# Minibinder variants against dUTP diphosphatase

Target, dUTP diphosphatase: MASQTIKIQYLDESIPKLTYVGGKSDWIDLAAAETVTLKAGEFRLIHLGVAMKLPEGYEAHIAPRSSTFKNYGILQANSVGVVDSSYCGANDWWKMPVYATRDVIIEKGSRIAQFRIMEIQPTLTFVEGALDGADRGGFGSTGI

Starting minibinder: GRKLTPQELGDRIQELAAAAPIDDEEFSARLSQGLAALQASPGFQLRFQGAMANEGEPAPYSPEEEAEIEESMRQALQEVLDDLESR

Predicted starting complex, target first:
């Protein structure tokens, strides 16, 4: 894979330096920068302790880890967080919007999220018209 | 059976998730799909949008809005639990 260089700013010395998770993942873990006490039903923005200048033509995608709900009972409220390359100021800190399904304490340093970067997609233009391909079939042919 | 609250449903779902083997791909896929459906629910969206507009703090909803939000959340969580238990 091509290597990209990213200037990164950490909130302070307590934030673990980012590295790839061992094994097969192309994702990098992100940790809570603060201890957060949540009650069931609560929404919170959790600071992730980093800000980055992404390469031109790339964006970052932030998602929970597979263990995040199992360990903490939280959902990432915006599905997948998208950080575009314009979000590169010194105070443009990365945060995870979460919803708590139960009471929980998320301790500082808990790896609640992960990210990877992706090339941005081509611009699309739509032209209106009848489609003339054969139907794949969706209802009844795939089991509804 | 009385209806479970959103917290009781959340607790039940997390108990199932904690008990599932780490490598159970079908369970993980069903859980992920269910949680995505929860995120799409009207109650969740109201909580999310309200909190974003109120700097991450709970938005003040009317009693009628709170009841609608709670029922929407409860229904979405119940569907997740039902799907996970139907395996």
């Amino acid at each position: 894979m091509a290597s990209q260089t990213i200037k990164i700013q950490y909130l302070d010395e307590s934030i673990p330096k980012l590295t790839y998770v061992g094994g097969k993942s192309d994702w990098i873990d992100l940790a809570a920068a603060e201890t957060v006490t949540l009650k069931a039903g609560e929404f919170r923005l959790i600071h992730l302790g980093v800000a980055m200048k992404l390469p031109e033509g790339y964006e970052a995608h932030i998602a929970p880890r597979s263990s995040t709900f199992k360990n903490y009972g939280i959902l990432q409220a915006n599905s997948v967080g998208v950080v575009d390359s314009s979000y590169c100021g010194a105070n443009d800190w990365w945060k995870m919007p979460v919803y708590a399904t139960r009471d929980v304490i998320i301790e500082k340093g808990s790896r609640i999220a992960q990210f990877r970067i992706m090339e941005i997609q081509p611009t699309l233009t739509f032209v209106e018209g009848a489609l003339d391909g054969a139907d794949r079939g969706g209802f009844g042919s795939t089991g509804i | 059976g009385r209806k479970l609250t959103p917290q009781e449903l959340g607790d039940r779902i997390q108990e199932l998730a904690a008990a599932a083997p780490i490598d159970d791909e079908e369970f993980s896929a069903r859980l992920s799909q269910g949680l995505a459906a929860l995120q799409a629910s009207p109650g969740f969206q109201l909580r999310f949008q309200g909190a974003m507009a109120n700097e991450g703090e709970p938005a003040p909803y009317s009693p009628e809005e709170e009841a609608e939000i709670e029922e929407s959340m409860r229904q979405a969580l119940q569907e997740v639990l039902d799907d996970l238990e139907s395996r």

All structures and outcomes described here are computed predictions, and none comes from an experiment.

## Side chains across the binder's first three helices

The binder with R47Y is a weaker predicted hit than the baseline, which is the starting design. The replacement trades a flexible, positively charged side chain on helix 3 for a neutral aromatic ring. Neither binder can be placed on the target with confidence, so no contact explains the decline. Arg47 stays.

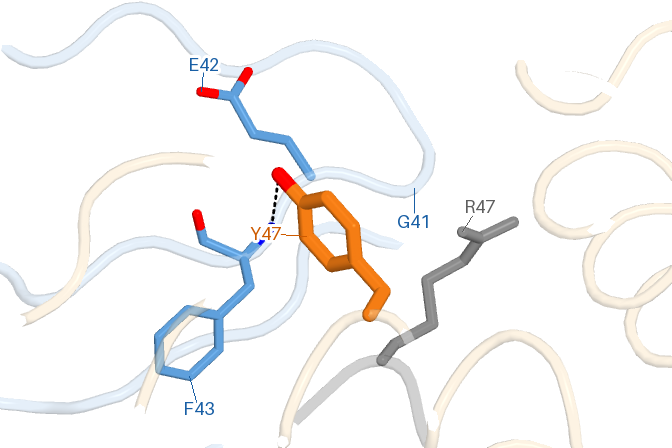
R47Y near target Gly41, Glu42 and Phe43, with the old side chain in gray, the new one in orange and target residues in blue. Throughout, dashed lines are the polar contacts of just the one model drawn; some don't hold up in repeat predictions, and the text doesn't count them.

Computed ranking places Q7D+L38P below the baseline. The mutant adds a negative charge to helix 1 and puts a proline, which cannot donate a backbone hydrogen bond, into helix 2. Either could be costly, but there is no reliable model of the complex to consult. Both are dropped.

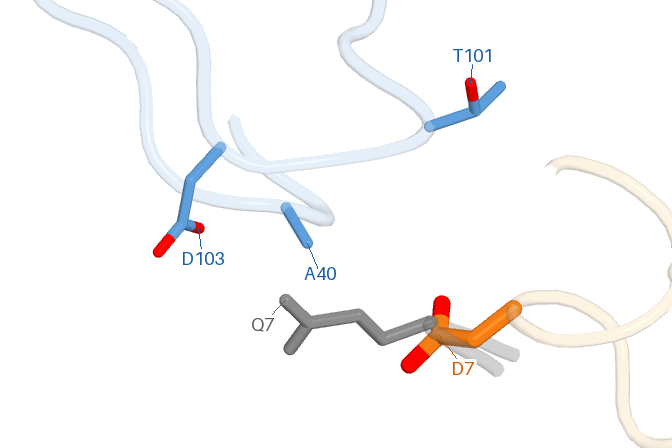
Q7D, shown with target Ala40, Thr101 and Asp103.

The Q39V+F48I change is predicted to hurt binding. Helices 2 and 3 each receive a β-branched side chain, a shape that helices generally tolerate poorly, and the binder gives up an amide and an aromatic ring. Its position on the target remains uncertain, as does the cause. The baseline stands.

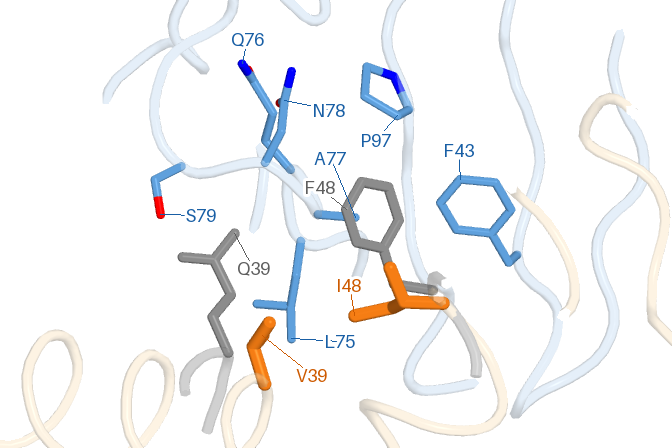
Q39V and F48I, with target Phe43, Leu75 through Ser79, and Pro97.

The Q7M mutant is expected to bind about as tightly as the baseline. Unlike the starting design, it settles into a defined position, with Met7 on helix 1 resting against target Ala40. A flexible nonpolar chain suits the methyl group of alanine, but the contact brings no clear advantage, and Gln7 is retained.

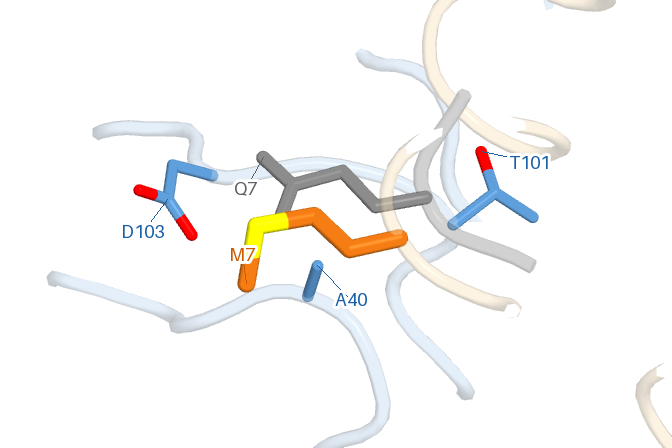
Q7M beside target Ala40, Thr101 and Asp103.

When F44V+F48W is introduced into the baseline, predicted binding declines. Two phenylalanines a turn apart on helix 3 change in opposite directions, one shrinking and one growing. That probably reshapes their shared face of the helix, although no trustworthy contacts are available to show how. Both phenylalanines stay.

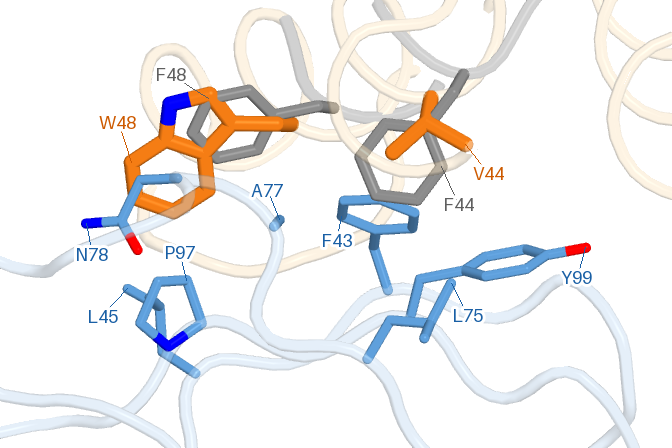
F44V and F48W among target residues including Phe43, Leu75, Ala77, Pro97 and Tyr99.

The binder with F48L+G56A is, by prediction, a hit comparable to the baseline. This mutant has a defined placement: Leu48 lies against target Phe43, Ala77 and Asn78, while Ala56 makes no lasting contact. Leucine may be an adequate nonpolar substitute for phenylalanine here, though it is not tested alone. Neither replacement is carried forward.

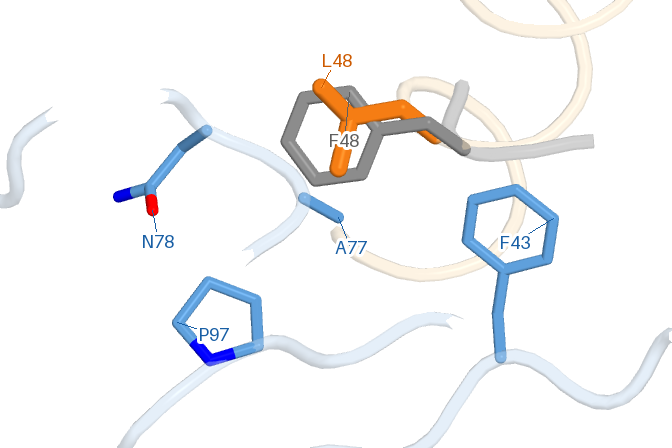
F48L with target Phe43, Ala77, Asn78 and Pro97.

Modelling Q39I against the target puts it below the baseline. As a single replacement, it ties the loss to binder position 39 on helix 2. The complex is too uncertain to supply contacts, but together with the earlier valine mutant it suggests that a nonpolar side chain is a poor exchange for the glutamine amide. Gln39 stays.

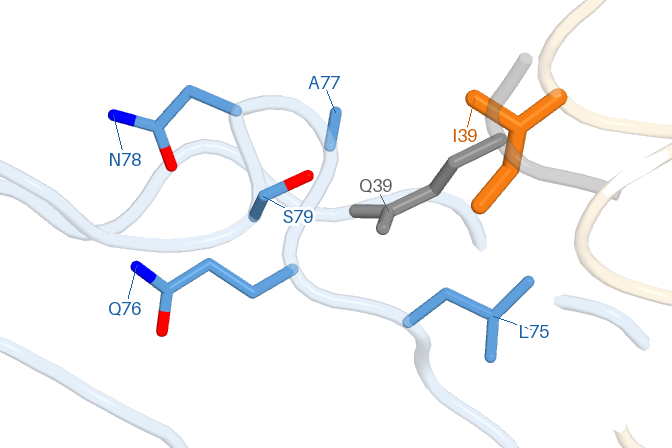
Q39I alongside the target stretch from Leu75 to Ser79.

The Q14L+M52A change weakens computed binding. Helix 1 loses a side chain able to form hydrogen bonds, and helix 3 loses most of a long nonpolar one. With no dependable arrangement of the two proteins, the decline cannot be traced to either, and the pair is set aside.

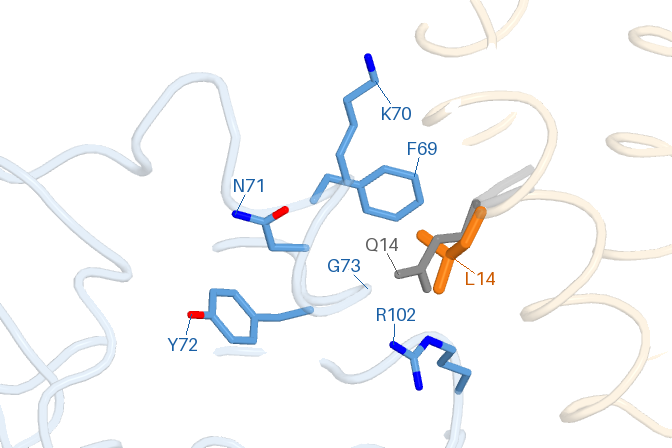
Q14L, with target Phe69 through Gly73 and Arg102.

The complex with the Q39N+G56M mutant is modelled to be about as tight as the baseline's. Asparagine keeps an amide at binder position 39 on a shorter chain, which would fit a preference for polarity there. However, Met56 on helix 3 could mask a loss, and the binding geometry is unresolved. The baseline is unchanged.

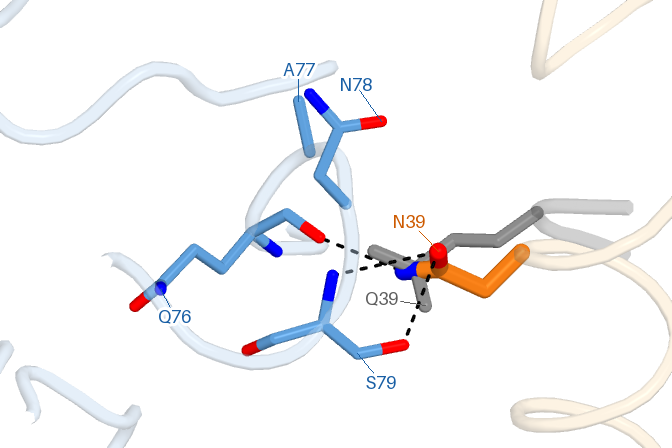
Q39N near target Gln76, Ala77, Asn78 and Ser79.

## Helix 1, the adjoining loop and the neighbouring helices

With Q14Y+A17V introduced into the baseline, expected binding falls. Both replacements add bulk to the same side of helix 1, a phenol ring at position 14 and a branched side chain at position 17. The model offers no reliable contacts to account for the result, and neither is kept.

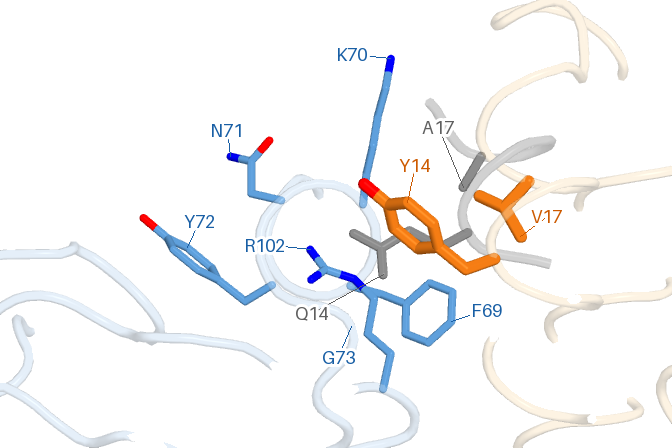
Q14Y and A17V, shown with target Phe69 through Gly73 and Arg102.

The binder with A18W+I22W is computed to be a weaker hit than the baseline. It carries one large indole on helix 1 and another in the following loop. Crowding or exposed nonpolar surface could be responsible, but without a settled placement this is conjecture. Ala18 and Ile22 stay.

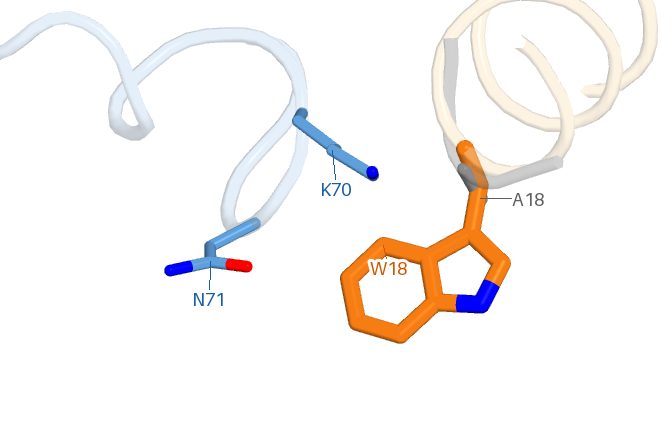
A18W next to target Lys70 and Asn71.

The prediction for Q39L+F48V ranks it below the baseline, again without interpretable contacts. Leucine joins valine and isoleucine as nonpolar residues at binder position 39 that appear in poorer mutants. Here, though, the smaller side chain at position 48 could equally be the cause. Both replacements are discarded.

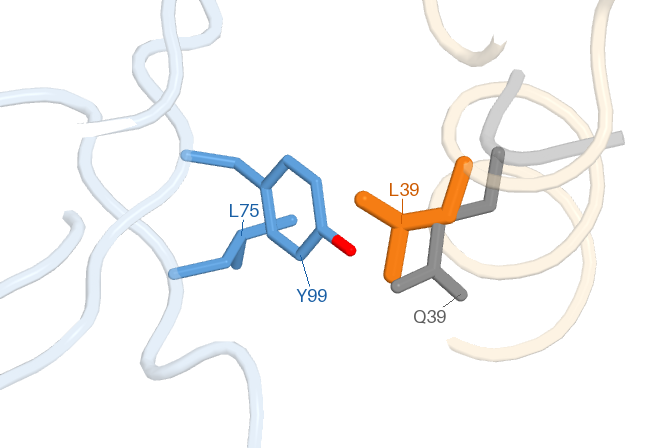
Q39L with target Leu75 and Tyr99, the old binder superimposed on the new pose.

The Q14M+F44V change is unfavourable for modelled binding. Each replacement echoes an earlier decline: position 14 again loses its amide, and position 44 again loses its ring. Neither is tested alone, and the binder's orientation remains in doubt, so the cause is open. The starting design is still the baseline.

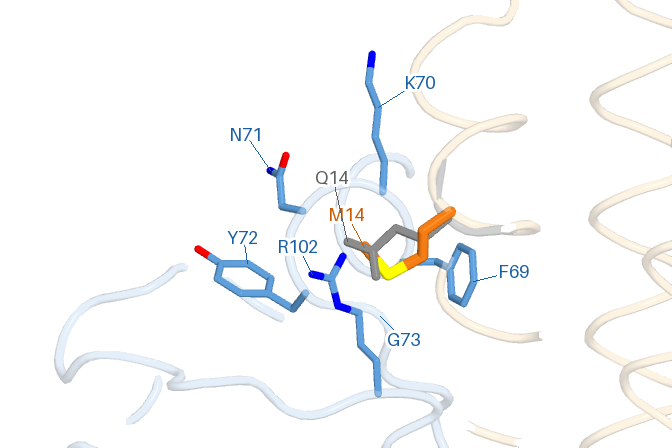
Q14M beside target Phe69 through Gly73 and Arg102.

The Q7H+A17I mutant is predicted to bind less tightly than the baseline. Like the earlier valine, isoleucine puts a β-branched side chain in place of the small, helix-favouring Ala17 of the binder. That position may prefer to stay small, but His7 may also contribute, and no dependable contacts decide the matter. Neither is retained.

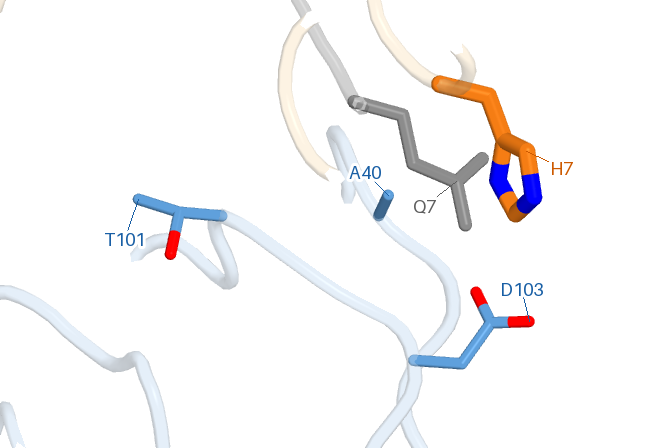
Q7H with target Ala40, Thr101 and Asp103.

When D11P is introduced into the baseline, predicted binding improves by a large margin. The Asp11 binder has no well-defined place on the target, whereas the mutant does, with Pro11 on helix 1 lying against Arg102 in a target loop.

The chemistry is unusual, since aspartate might be expected to pair with arginine and proline tends to disrupt helices. Perhaps the compact ring fits against the arginine side chain without the cost of burying a charge, or adjusts the early part of helix 1 so that its neighbours sit better. The contact alone does not explain the size of the gain. The D11P mutant becomes the baseline.

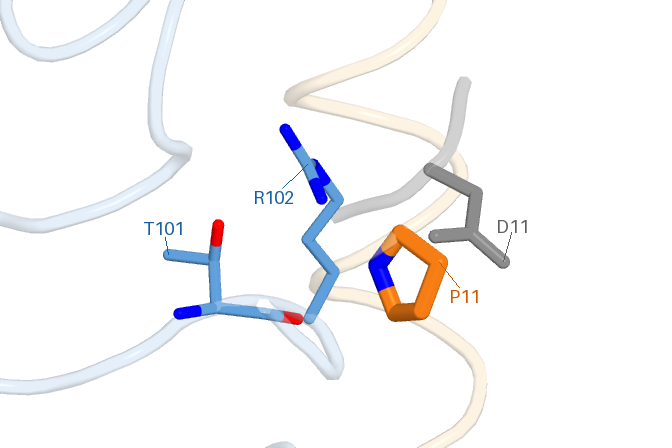
D11P near target Thr101 and Arg102.

## The target surface around Ala77, Phe43 and Phe69

The binder with Q39R+G56K is a stronger predicted hit than the baseline. Before the change, binder Gln39 forms a hydrogen bond to the backbone of target Gln76. Arg39 instead lies along target Ala77 and Ser79, where a long chain with a polar tip plausibly suits a mix of small nonpolar and hydroxyl groups.

On helix 3, Gly56 only grazes target Phe43 and Leu45, and Lys56 holds no persistent contact. The unchanged binder Ala51 now meets target Phe43. The contacts make Arg39 the likelier contributor, but the paired replacements cannot be credited separately. Both join Pro11 in the baseline.

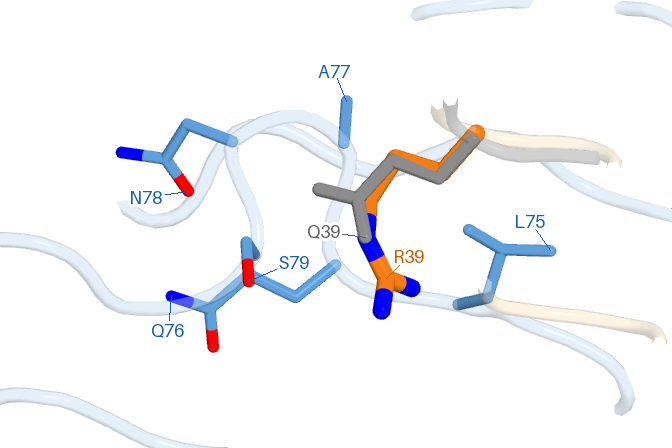
Q39R along target Leu75, Gln76, Ala77, Asn78 and Ser79.

Computed against the target, Q14W+A51F ranks above the baseline. Binder Gln14 touches target Phe69, Gly73 and Arg102, with hydrogen bonds to Arg102 and the Lys70 backbone. Trp14 keeps that packing and the Lys70 bond, loses the bond to Arg102 and gains one to the Phe69 backbone. Binder Ala17 also gains a hydrogen bond from its backbone to target Lys70. On helix 3, Ala51 reaches only target Phe43, while Phe51 extends across Phe43, Arg44 and Leu45.

Both rings probably bury more surface, and the indole still offers a hydrogen-bond donor, but their shares of the gain are unknown. Leucine, tyrosine and methionine at position 14 all appear in poorer mutants, with other partner replacements and without Pro11, so bulk alone is no rule. Both replacements are kept.

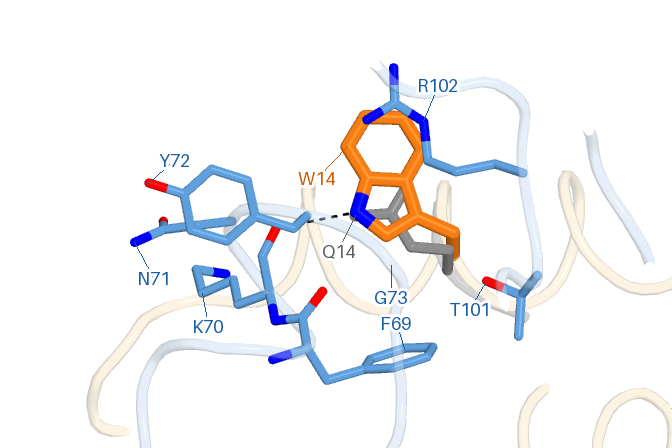
Q14W with target Phe69 through Gly73, Thr101 and Arg102.

## The interface as a whole

The highest-ranked design is D11P+Q14W+Q39R+A51F+G56K. Its predicted binding is far better than that of the start, and its interface is modelled with confidence.

Its sequence: GRKLTPQELGPRIWELAAAAPIDDEEFSARLSQGLAALRASPGFQLRFQGFMANEKEPAPYSPEEEAEIEESMRQALQEVLDDLESR

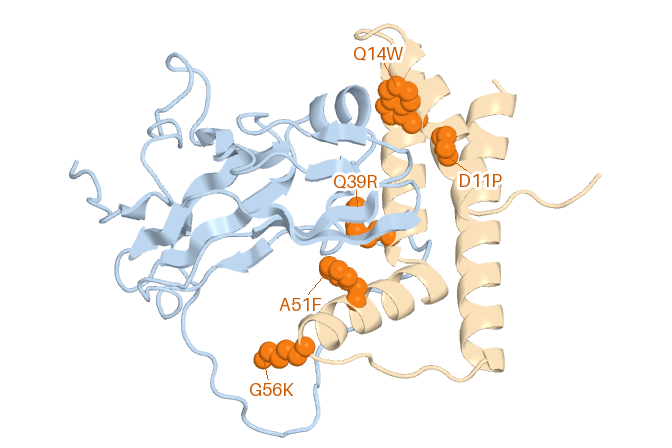
The whole final complex, with the target in pale blue, the binder in pale orange and side chains that differ from the start as orange spheres.

The predictions favor a binder that covers two regions of this target. The first comprises the helix bearing target Phe69 and Lys70 and the loops bearing Ala40 and Arg102. Binder Pro11, the only replacement shown to help on its own, contacts Ala40 and Arg102, with Gln7 also meeting Ala40. At position 14, the favored design has a broad ring that can donate a hydrogen bond. The nonpolar binder residues Ile13, Ala17, Leu31 and Leu35 gather around target Phe69, while the backbones of Ala17, Ala18 and Ala20 form hydrogen bonds to target Lys70.

The second region, the strands and loop around target Phe43, appears to suit large nonpolar side chains. Binder Phe44, Phe48 and Phe51 all meet that ring, as does Arg47. Phe44 also reaches target Leu75, Ala77 and Tyr99, and Phe48 reaches Ala77, Asn78 and Pro97. Binder Met52 and Met73 cover target Leu45 and Tyr99, respectively. At binder position 39 the predictions favor a polar group: in the final complex, Arg39 lies against target Leu75, Ala77 and Ser79 and forms a hydrogen bond to Ser79. Position 56 seems to contribute little directly.

The predictions argue against isoleucine at binder position 39, and probably valine and leucine too, and against tyrosine in place of Arg47. More tentatively, because the evidence comes from paired replacements, they disfavor β-branched residues at positions 17, 44 and 48, proline at 38, and tryptophans at 18 and 22.